Student: The target is the integrase catalytic domain-containing protein from Austropuccinia psidii MF-1.

Target sequence: MYGLLQHIEEPKHPWETIIMDWVTGLVLGGKENNNACLIIVDWFSKSMRCLPCHKEDTAMDTALLFWNNIISTCGVPKIIISDRDPKFTSEFWTKFYDMLGTKLAFSTA

Starting minibinder: MPGLSKREVLIILKAIFPVLARRFSLEEAREVIRRNPWLREDYKAVMEDKNLSEEEKKELEELFKEKFGEDFYEEFINQ

Here is the predicted structure of the unmutated complex.
């Protein structure tokens, strides 16, 4: 996390700017046999959530996971910072958040 | 983390720490860790679990120290 985050204005309110990372290759098991985790950090408060999920999840599946666990209680963020994973650069992801008014910022890391 | 076994928690912690180190400066990553005490509680639960191997526990400990420093590790574990 380097120069790109240094160019983004520091948020003034919780859950306005979030950092999102998607990690796969995990063997979590359980009822749904999760094998990935969506990691979400509120930049303002440093509050963090980890949402077990599946590496096979589509951009739509991931957007619904985020909506049901974060947006539903914390509101729609103004900025989401993520890497350039195909999920986060997909047409669905970009159009969905464009419709919501959320700016997508991509890091090089 | 509710509903997860200690092995699942170990795996998630091993994923979380490199993410924090990659996405934040050192001081910001340390602050994220301080602001999320459930990370420490889950870490301690993993280290106290009798079914996990000492090798796995040592790997997690070494990962934390590598990413965030030995001085910070002592702060983390002693809260």
């Amino acid at each position: 996390m380097y120069g790109l985050l240094q160019h983004i204005e520091e948020p003034k309110h919780p859950w306005e700017t979030i950092i999102m990372d998607w990690v796969t290759g995990l063997v979590l098991g359980g009822k749904e046999n999760n094998n990935a985790c969506l990691i979400i950090v509120d930049w303002f408060s440093k509050s963090m959530r980890c949402l077990p999920c599946h590496k096979e999840d589509t951009a739509m599946d991931t957007a619904l996971l985020f909506w049901n666990n974060i947006i539903s209680t914390c509101g729609v963020p103004k900025i989401i910072i993520s890497d350039r994973d195909p999920k986060f650069t997909s047409e669905f992801w970009t159009k969905f958040y464009d419709m919501l008014g959320t700016k997508l910022a991509f890091s090089t890391a | 983390m509710p509903g997860l076994s200690k092995r699942e928690v170990l795996i998630i912690l091993k994923a979380i720490f490199p993410v924090l180190a990659r996405r934040f400066s050192l001081e910001e990553a340390r602050e994220v860790i301080r602001r999320n005490p459930w990370l420490r509680e889950d870490y301690k639960a993993v280290m106290e679990d009798k079914n996990l191997s000492e090798e796995e526990k040592k790997e997690l400990e070494e990962l934390f120290k590598e990413k965030f420093g030995e001085d910070f590790y002592e702060e983390f574990i002693n809260q």

Every structure and outcome here is a computed prediction, with no binding measurement behind it.

How would you classify the binder variant with E31→R and N36→Q: affinity-enhancing, affinity-reducing or neutral?

Tutor: Strongly affinity-reducing, by prediction. In the starting binder, loop residue N36 hydrogen-bonds to the backbone of target K46 and M48 and rests against S47 and M48, while E31 on helix 2 only grazes target K46. The mutant cannot be placed reliably on the target. Glutamine may be too long for those backbone bonds, but either mutation could be responsible.

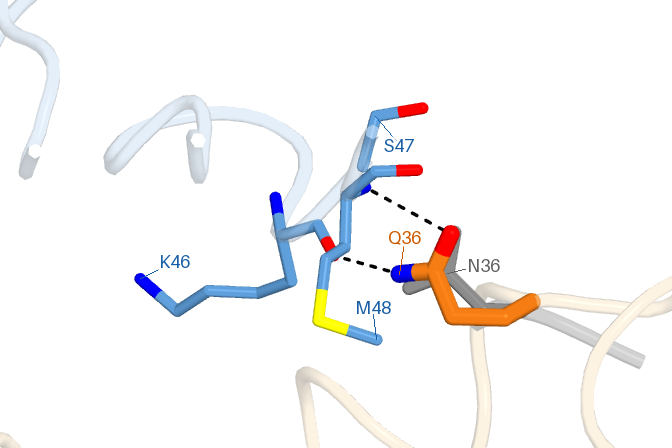
Binder N36→Q beside target K46, S47 and M48, with the old side chain gray, the new one orange and target residues blue. In every panel, a dashed line is a polar contact in that particular model; the discussion ignores those that don't recur across predictions.

Student: Back on the starting design, does R35→F help or hurt?

Tutor: Neither; predicted binding is about the same. Both side chains lie against target K46 from helix 2, and binder E31 now settles against that lysine too. The arginine's charge seems dispensable, but the starting design stays.

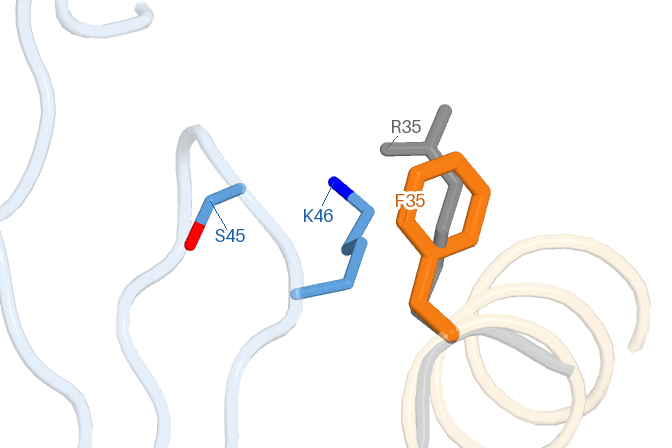
Binder R35→F beside target S45 and K46.

Student: Up, down or flat: binding after I16→L and F24→L?

Tutor: Down, in the prediction. Binder I16 on helix 1 sits against target M48 and C50, and F24 in the following loop covers target I19 and V41. With the leucines, no dependable binding arrangement emerges. These hydrophobic strand surfaces may need a particular side-chain shape, though the two effects can't be separated.

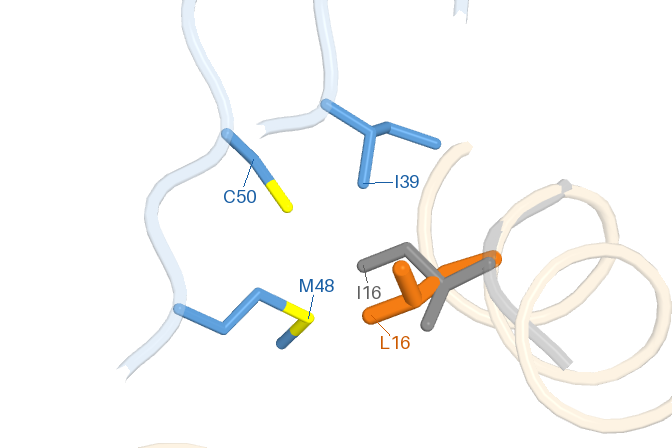
Binder I16→L beside target I39, M48 and C50.

Student: Can you tell me whether R23→K with W38→S damages the interface?

Tutor: Yes, binding is expected to suffer badly. Binder R23 forms salt bridges with target D21 and D83, hydrogen-bonds to S107 and leans on I19. Binder W38, on helix 3, covers target M48. The mutant's position on the target is uncertain. Lysine lacks arginine's broad hydrogen-bonding head and serine lacks tryptophan's bulk, so both could contribute.

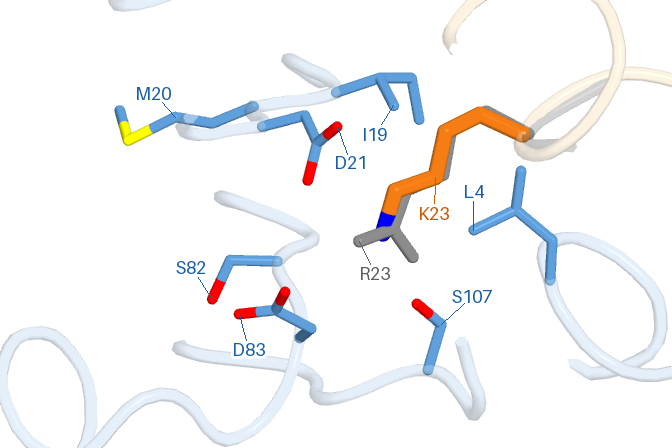
Binder R23→K among target residues including I19, D21, D83 and S107.

Student: Should S25→A be avoided?

Tutor: No, it boosts predicted binding. The binder's loop serine only brushes target M1, and alanine makes no lasting contact, so the contacts don't explain the gain. This becomes the best design so far, and A25 carries forward.

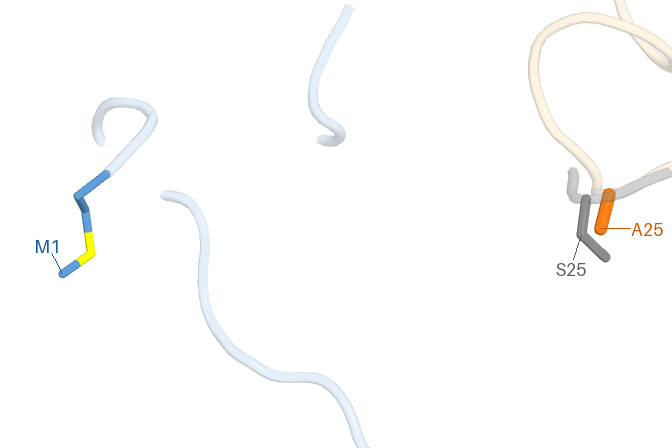
Binder S25→A beside target M1.

Student: Which way does affinity move when E8→A and R23→Y are added?

Tutor: Upward, as modelled. Binder position 8 touches target L28 before and after. Y23 gives up the arginine's salt bridges and its bond to target S107, but lies against target L4, L5, I19 and D21, hydrogen-bonds to D21, and pairs its backbone with that of L4 and L5. Binder R22 also gains backbone bonding and packing with target L4, and binder F24 meets target L5. Engaging the target's N-terminal stretch may help, though neither mutation is isolated. Both enter the best design so far.

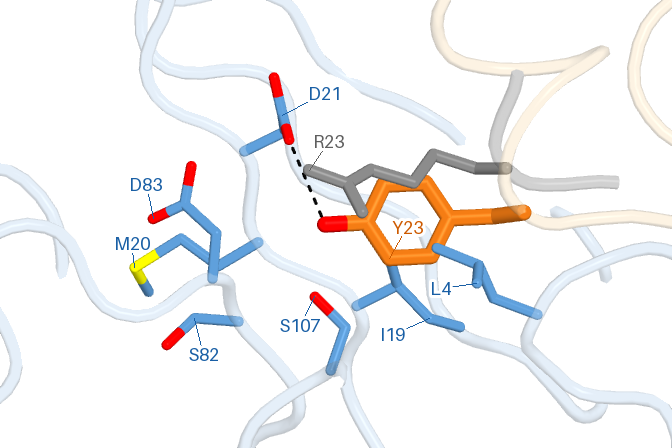
Binder R23→Y among target residues including L4, I19, D21 and D83.

Student: Is R22→E with N36→V affinity-enhancing, affinity-reducing or neutral?

Tutor: Affinity-reducing, by a large computed margin. Binder R22 has a salt bridge to target D21 besides its hold on target L4, and glutamate would put like charges together. Valine has no side-chain amide to replace binder N36's bonds to the target backbone. Either could explain why this design finds no convincing fit, and neither is kept.

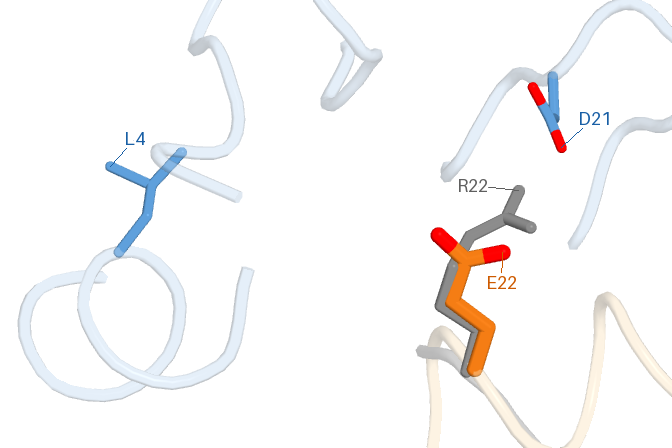
Binder R22→E beside target L4 and D21.

Student: Does Y23→R together with E28→D help or hurt?

Tutor: It helps predicted binding. The restored R23 trades tyrosine's contacts with target L4 and L5 for salt bridges to D21 and D83 and a hydrogen bond to S107. Binder R22 lets go of target L4, and binder I16 of target I39. On helix 2, E28 sits near the like-charged target E10, whereas the shorter D28 rests against target K46. Eased repulsion and restored salt bridges are both plausible reasons. The best design so far now carries E8→A, S25→A and E28→D.

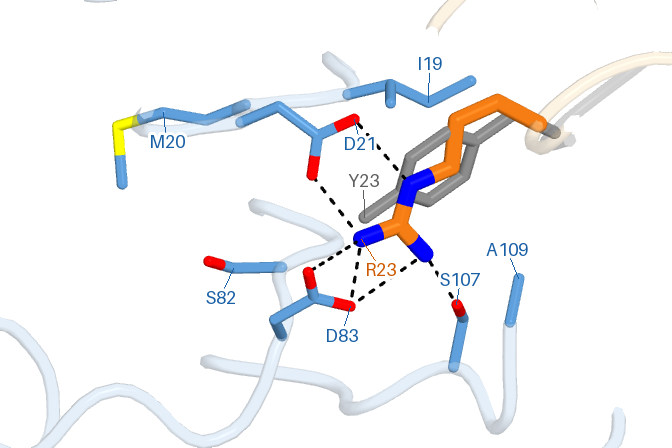
Binder Y23→R among target residues including I19, D21, D83 and S107.

Student: Is binding up, down or flat after V32→Y and N36→L?

Tutor: Far down, according to the prediction. Binder V32 nestles against target K46 and M48, the same residues whose backbone binder N36 holds. The mutant has no trustworthy bound structure. Tyrosine may crowd the site, and leucine's side chain cannot hydrogen-bond, but this design doesn't tell those causes apart.

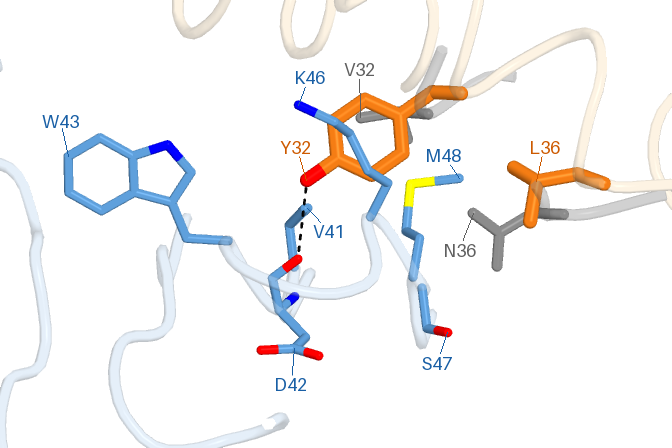
Binder V32→Y and N36→L among target residues including V41, K46, S47 and M48.

Student: Would A8→R damage the interface?

Tutor: Yes, modelled binding suffers greatly. Like alanine, arginine touches target L28 from helix 1, and it even adds a hydrogen bond to that residue's backbone. The contacts don't account for the loss, which shows that an extra hydrogen bond need not mean a better design. A8 stays.

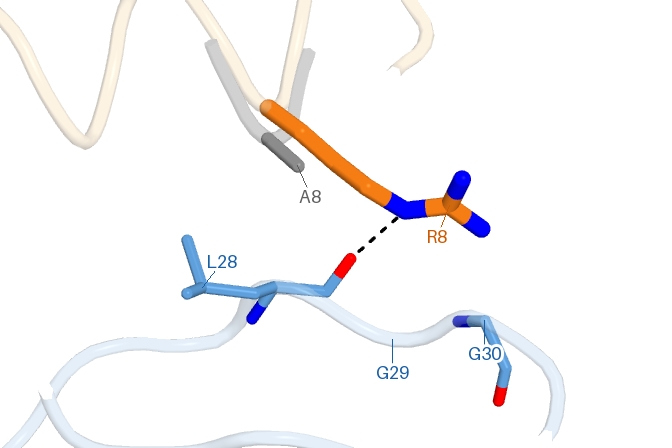
Binder A8→R beside target L28, G29 and G30.

Student: Should the pairing of R22→L and N36→W be avoided?

Tutor: Yes, predicted binding drops steeply. In the best design so far, R22 pairs with target D21 and touches A109. Leucine can't supply that charge, and tryptophan is probably too large for the spot where binder N36 meets the target backbone. No reliable complex emerges, and each mutation's share is unclear.

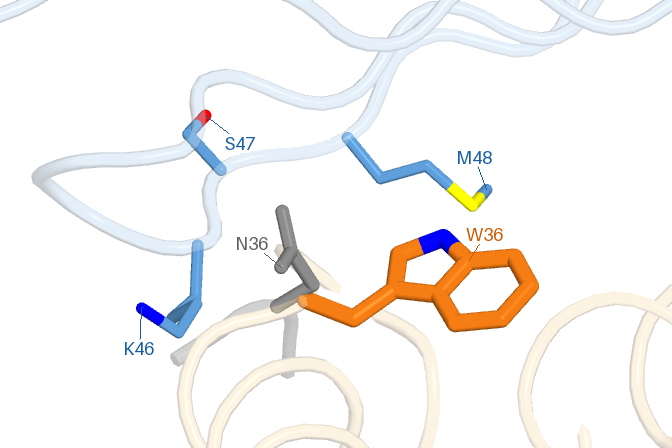
Binder N36→W beside target K46, S47 and M48.

Student: Which direction does affinity take with V32→Y alone?

Tutor: Sharply downward, as computed. Valine's fit against target K46 and M48 gives way to a binder with no well-defined placement, suggesting there is too little room for an aromatic ring. Since this mutation is enough by itself, its earlier pairing with N36→L tells us little about that leucine.

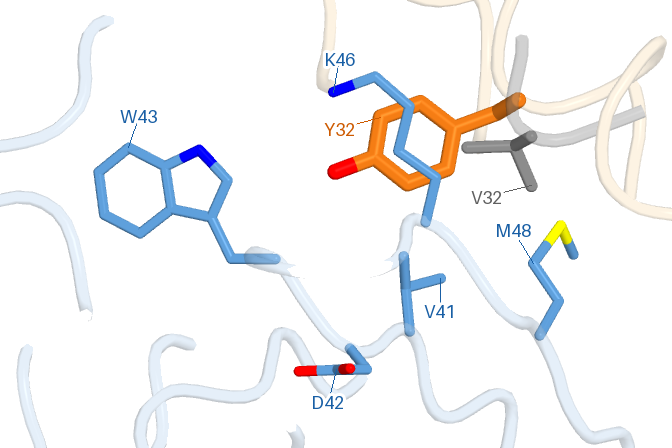
Binder V32→Y among target V41, D42, W43, K46 and M48.

Student: How would you classify F24→D combined with V32→Y?

Tutor: As heavily affinity-reducing in the prediction. Again the binder has no credible position on the target. Aspartate seems a poor substitute for phenylalanine against the hydrophobic target I19 and V41, but V32→Y already causes a large loss, so the cost of F24→D is unknown.

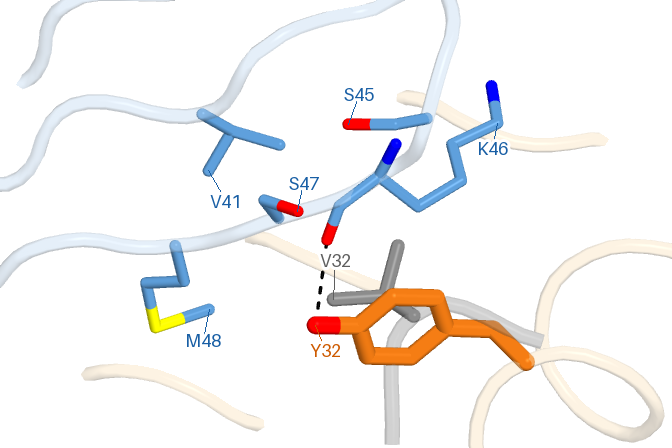
Binder V32→Y among target V41, S45, K46, S47 and M48.

Student: Does R22→E by itself help or hurt?

Tutor: It hurts expected binding. The salt bridge to target D21 and the contact with A109 disappear, leaving glutamate just skimming target M1. This acidic part of the target probably prefers a positive partner, and R22 stays.

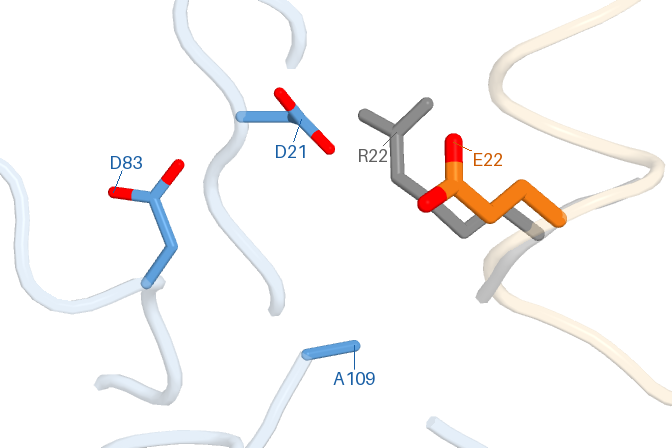
Binder R22→E beside target D21, D83 and A109.

Student: Up, down or flat after L4→S in the binder?

Tutor: Predicted binding goes down. This leucine, in the binder's opening loop, makes glancing contact with target P52, and serine has no persistent partner. Lost hydrophobic contact may play a part, but so light a touch is a thin explanation.

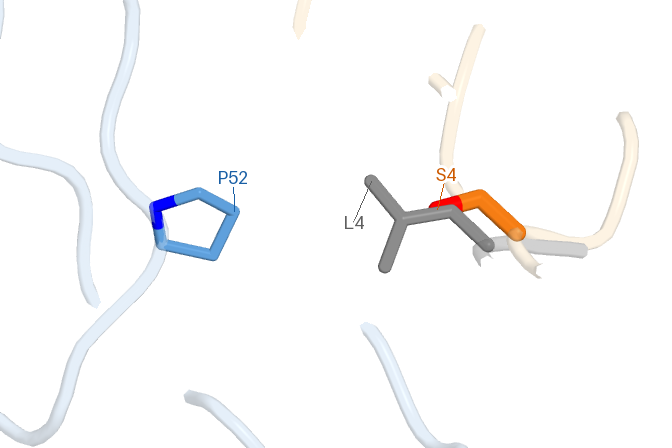
Binder L4→S beside target P52.

Student: Could you say whether I12→M with R22→K harms the interface?

Tutor: No, binding is predicted to hold about level. Methionine keeps isoleucine's contact with target L28 and also reaches C37, while binder W38 picks up target C50. Lysine loses target A109 but preserves the salt bridge to D21, consistent with charge being what matters at binder position 22. The mutations could also offset each other. Neither carries forward.

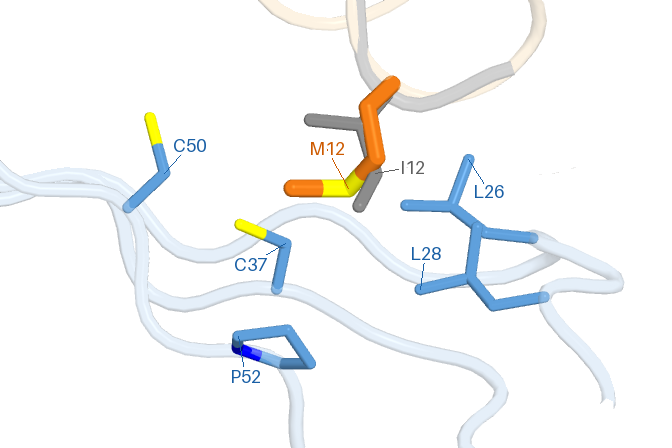
Binder I12→M among target L26, L28, C37, C50 and P52.

Student: Should I avoid M1→Q with E31→Y?

Tutor: Yes, computed binding falls a long way. Binder M1 has no steady partner, and glutamine only grazes target C50. Tyrosine presses on target K46 more fully than glutamate does, but binder D28 loses that lysine and binder V32 loses target M48. The ring may disturb how helix 2 sits, although a role for M1→Q can't be excluded.

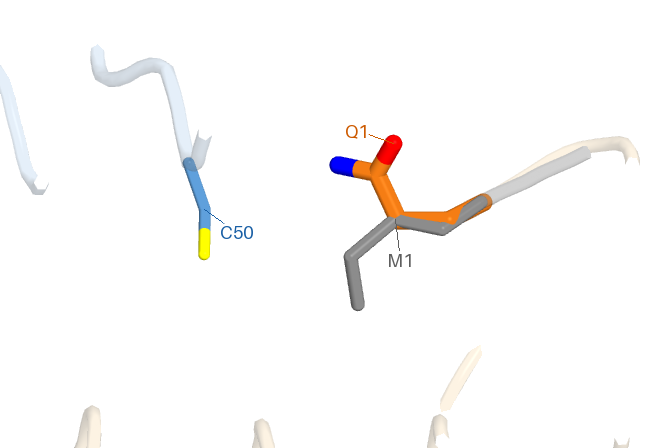
Binder M1→Q beside target C50.

Student: Where does affinity move with R22→N?

Tutor: Downward, by prediction. Arginine reaches target D21 and A109, whereas asparagine holds on to nothing on the target, and binder A15 also loses target L26. A short, neutral polar side chain apparently can't stand in for a long, positive one.

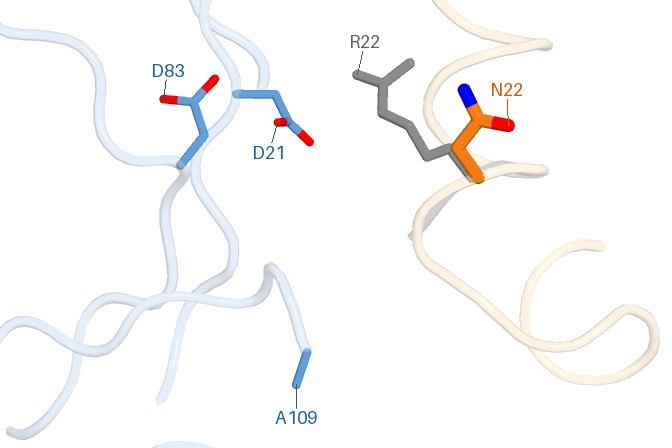
Binder R22→N beside target D21, D83 and A109.

Student: Is S5→F affinity-enhancing, affinity-reducing or neutral?

Tutor: Severely affinity-reducing, as modelled. The serine in the binder's opening loop lightly touches target L28, and phenylalanine makes no stable contact despite its size. That small difference leaves such a large loss unexplained.

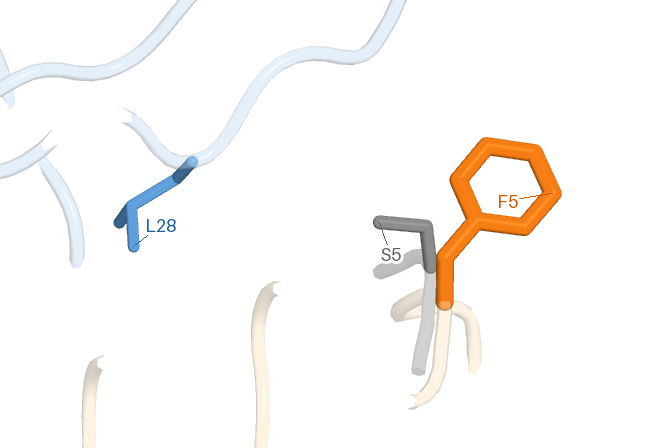
Binder S5→F beside target L28.

Student: Which design is best overall?

Tutor: The one with E8→A, S25→A and E28→D, and the original arginine back at position 23. It is predicted to bind far better than the starting design, with a confidently modelled interface.

Final sequence: MPGLSKRAVLIILKAIFPVLARRFALEDAREVIRRNPWLREDYKAVMEDKNLSEEEKKELEELFKEKFGEDFYEEFINQ

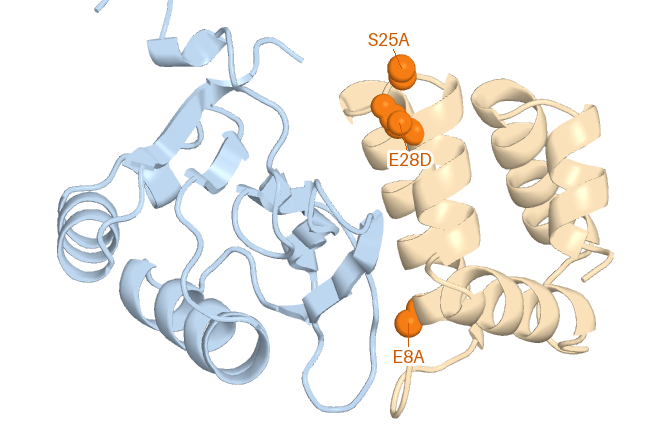
The final complex, with the target pale blue, the binder pale orange and the side chains that differ from the start as orange spheres.

Student: So what does this target want from a binder?

Tutor: The predictions favor a hydrophobic face on helix 1. Binder A8, I11, I12 and A15 cover the target loop at L26 and L28, while binder I16, V19, L20 and the loop residue F24 cover the target strands around I19, I39, V41, M48 and C50. Beside that face, they favor long, positive side chains: arginine, or perhaps lysine, at binder position 22 for target D21, and arginine at 23 for target D21, D83 and S107. Tyrosine at 23 also appears workable, through different contacts.

Around target K46 and M48, the favored binder has a compact V32, an N36 that bonds to the target backbone, and D28 and W38 alongside, with either arginine or phenylalanine at 35. Every design that replaces N36 fares far worse, though always with a second mutation present.

The predictions argue against tyrosine at binder position 32, arginine at 8, and glutamate or asparagine at 22. They also favor alanine at 25 and disfavor L4→S and S5→F, even though those binder positions hardly meet the target.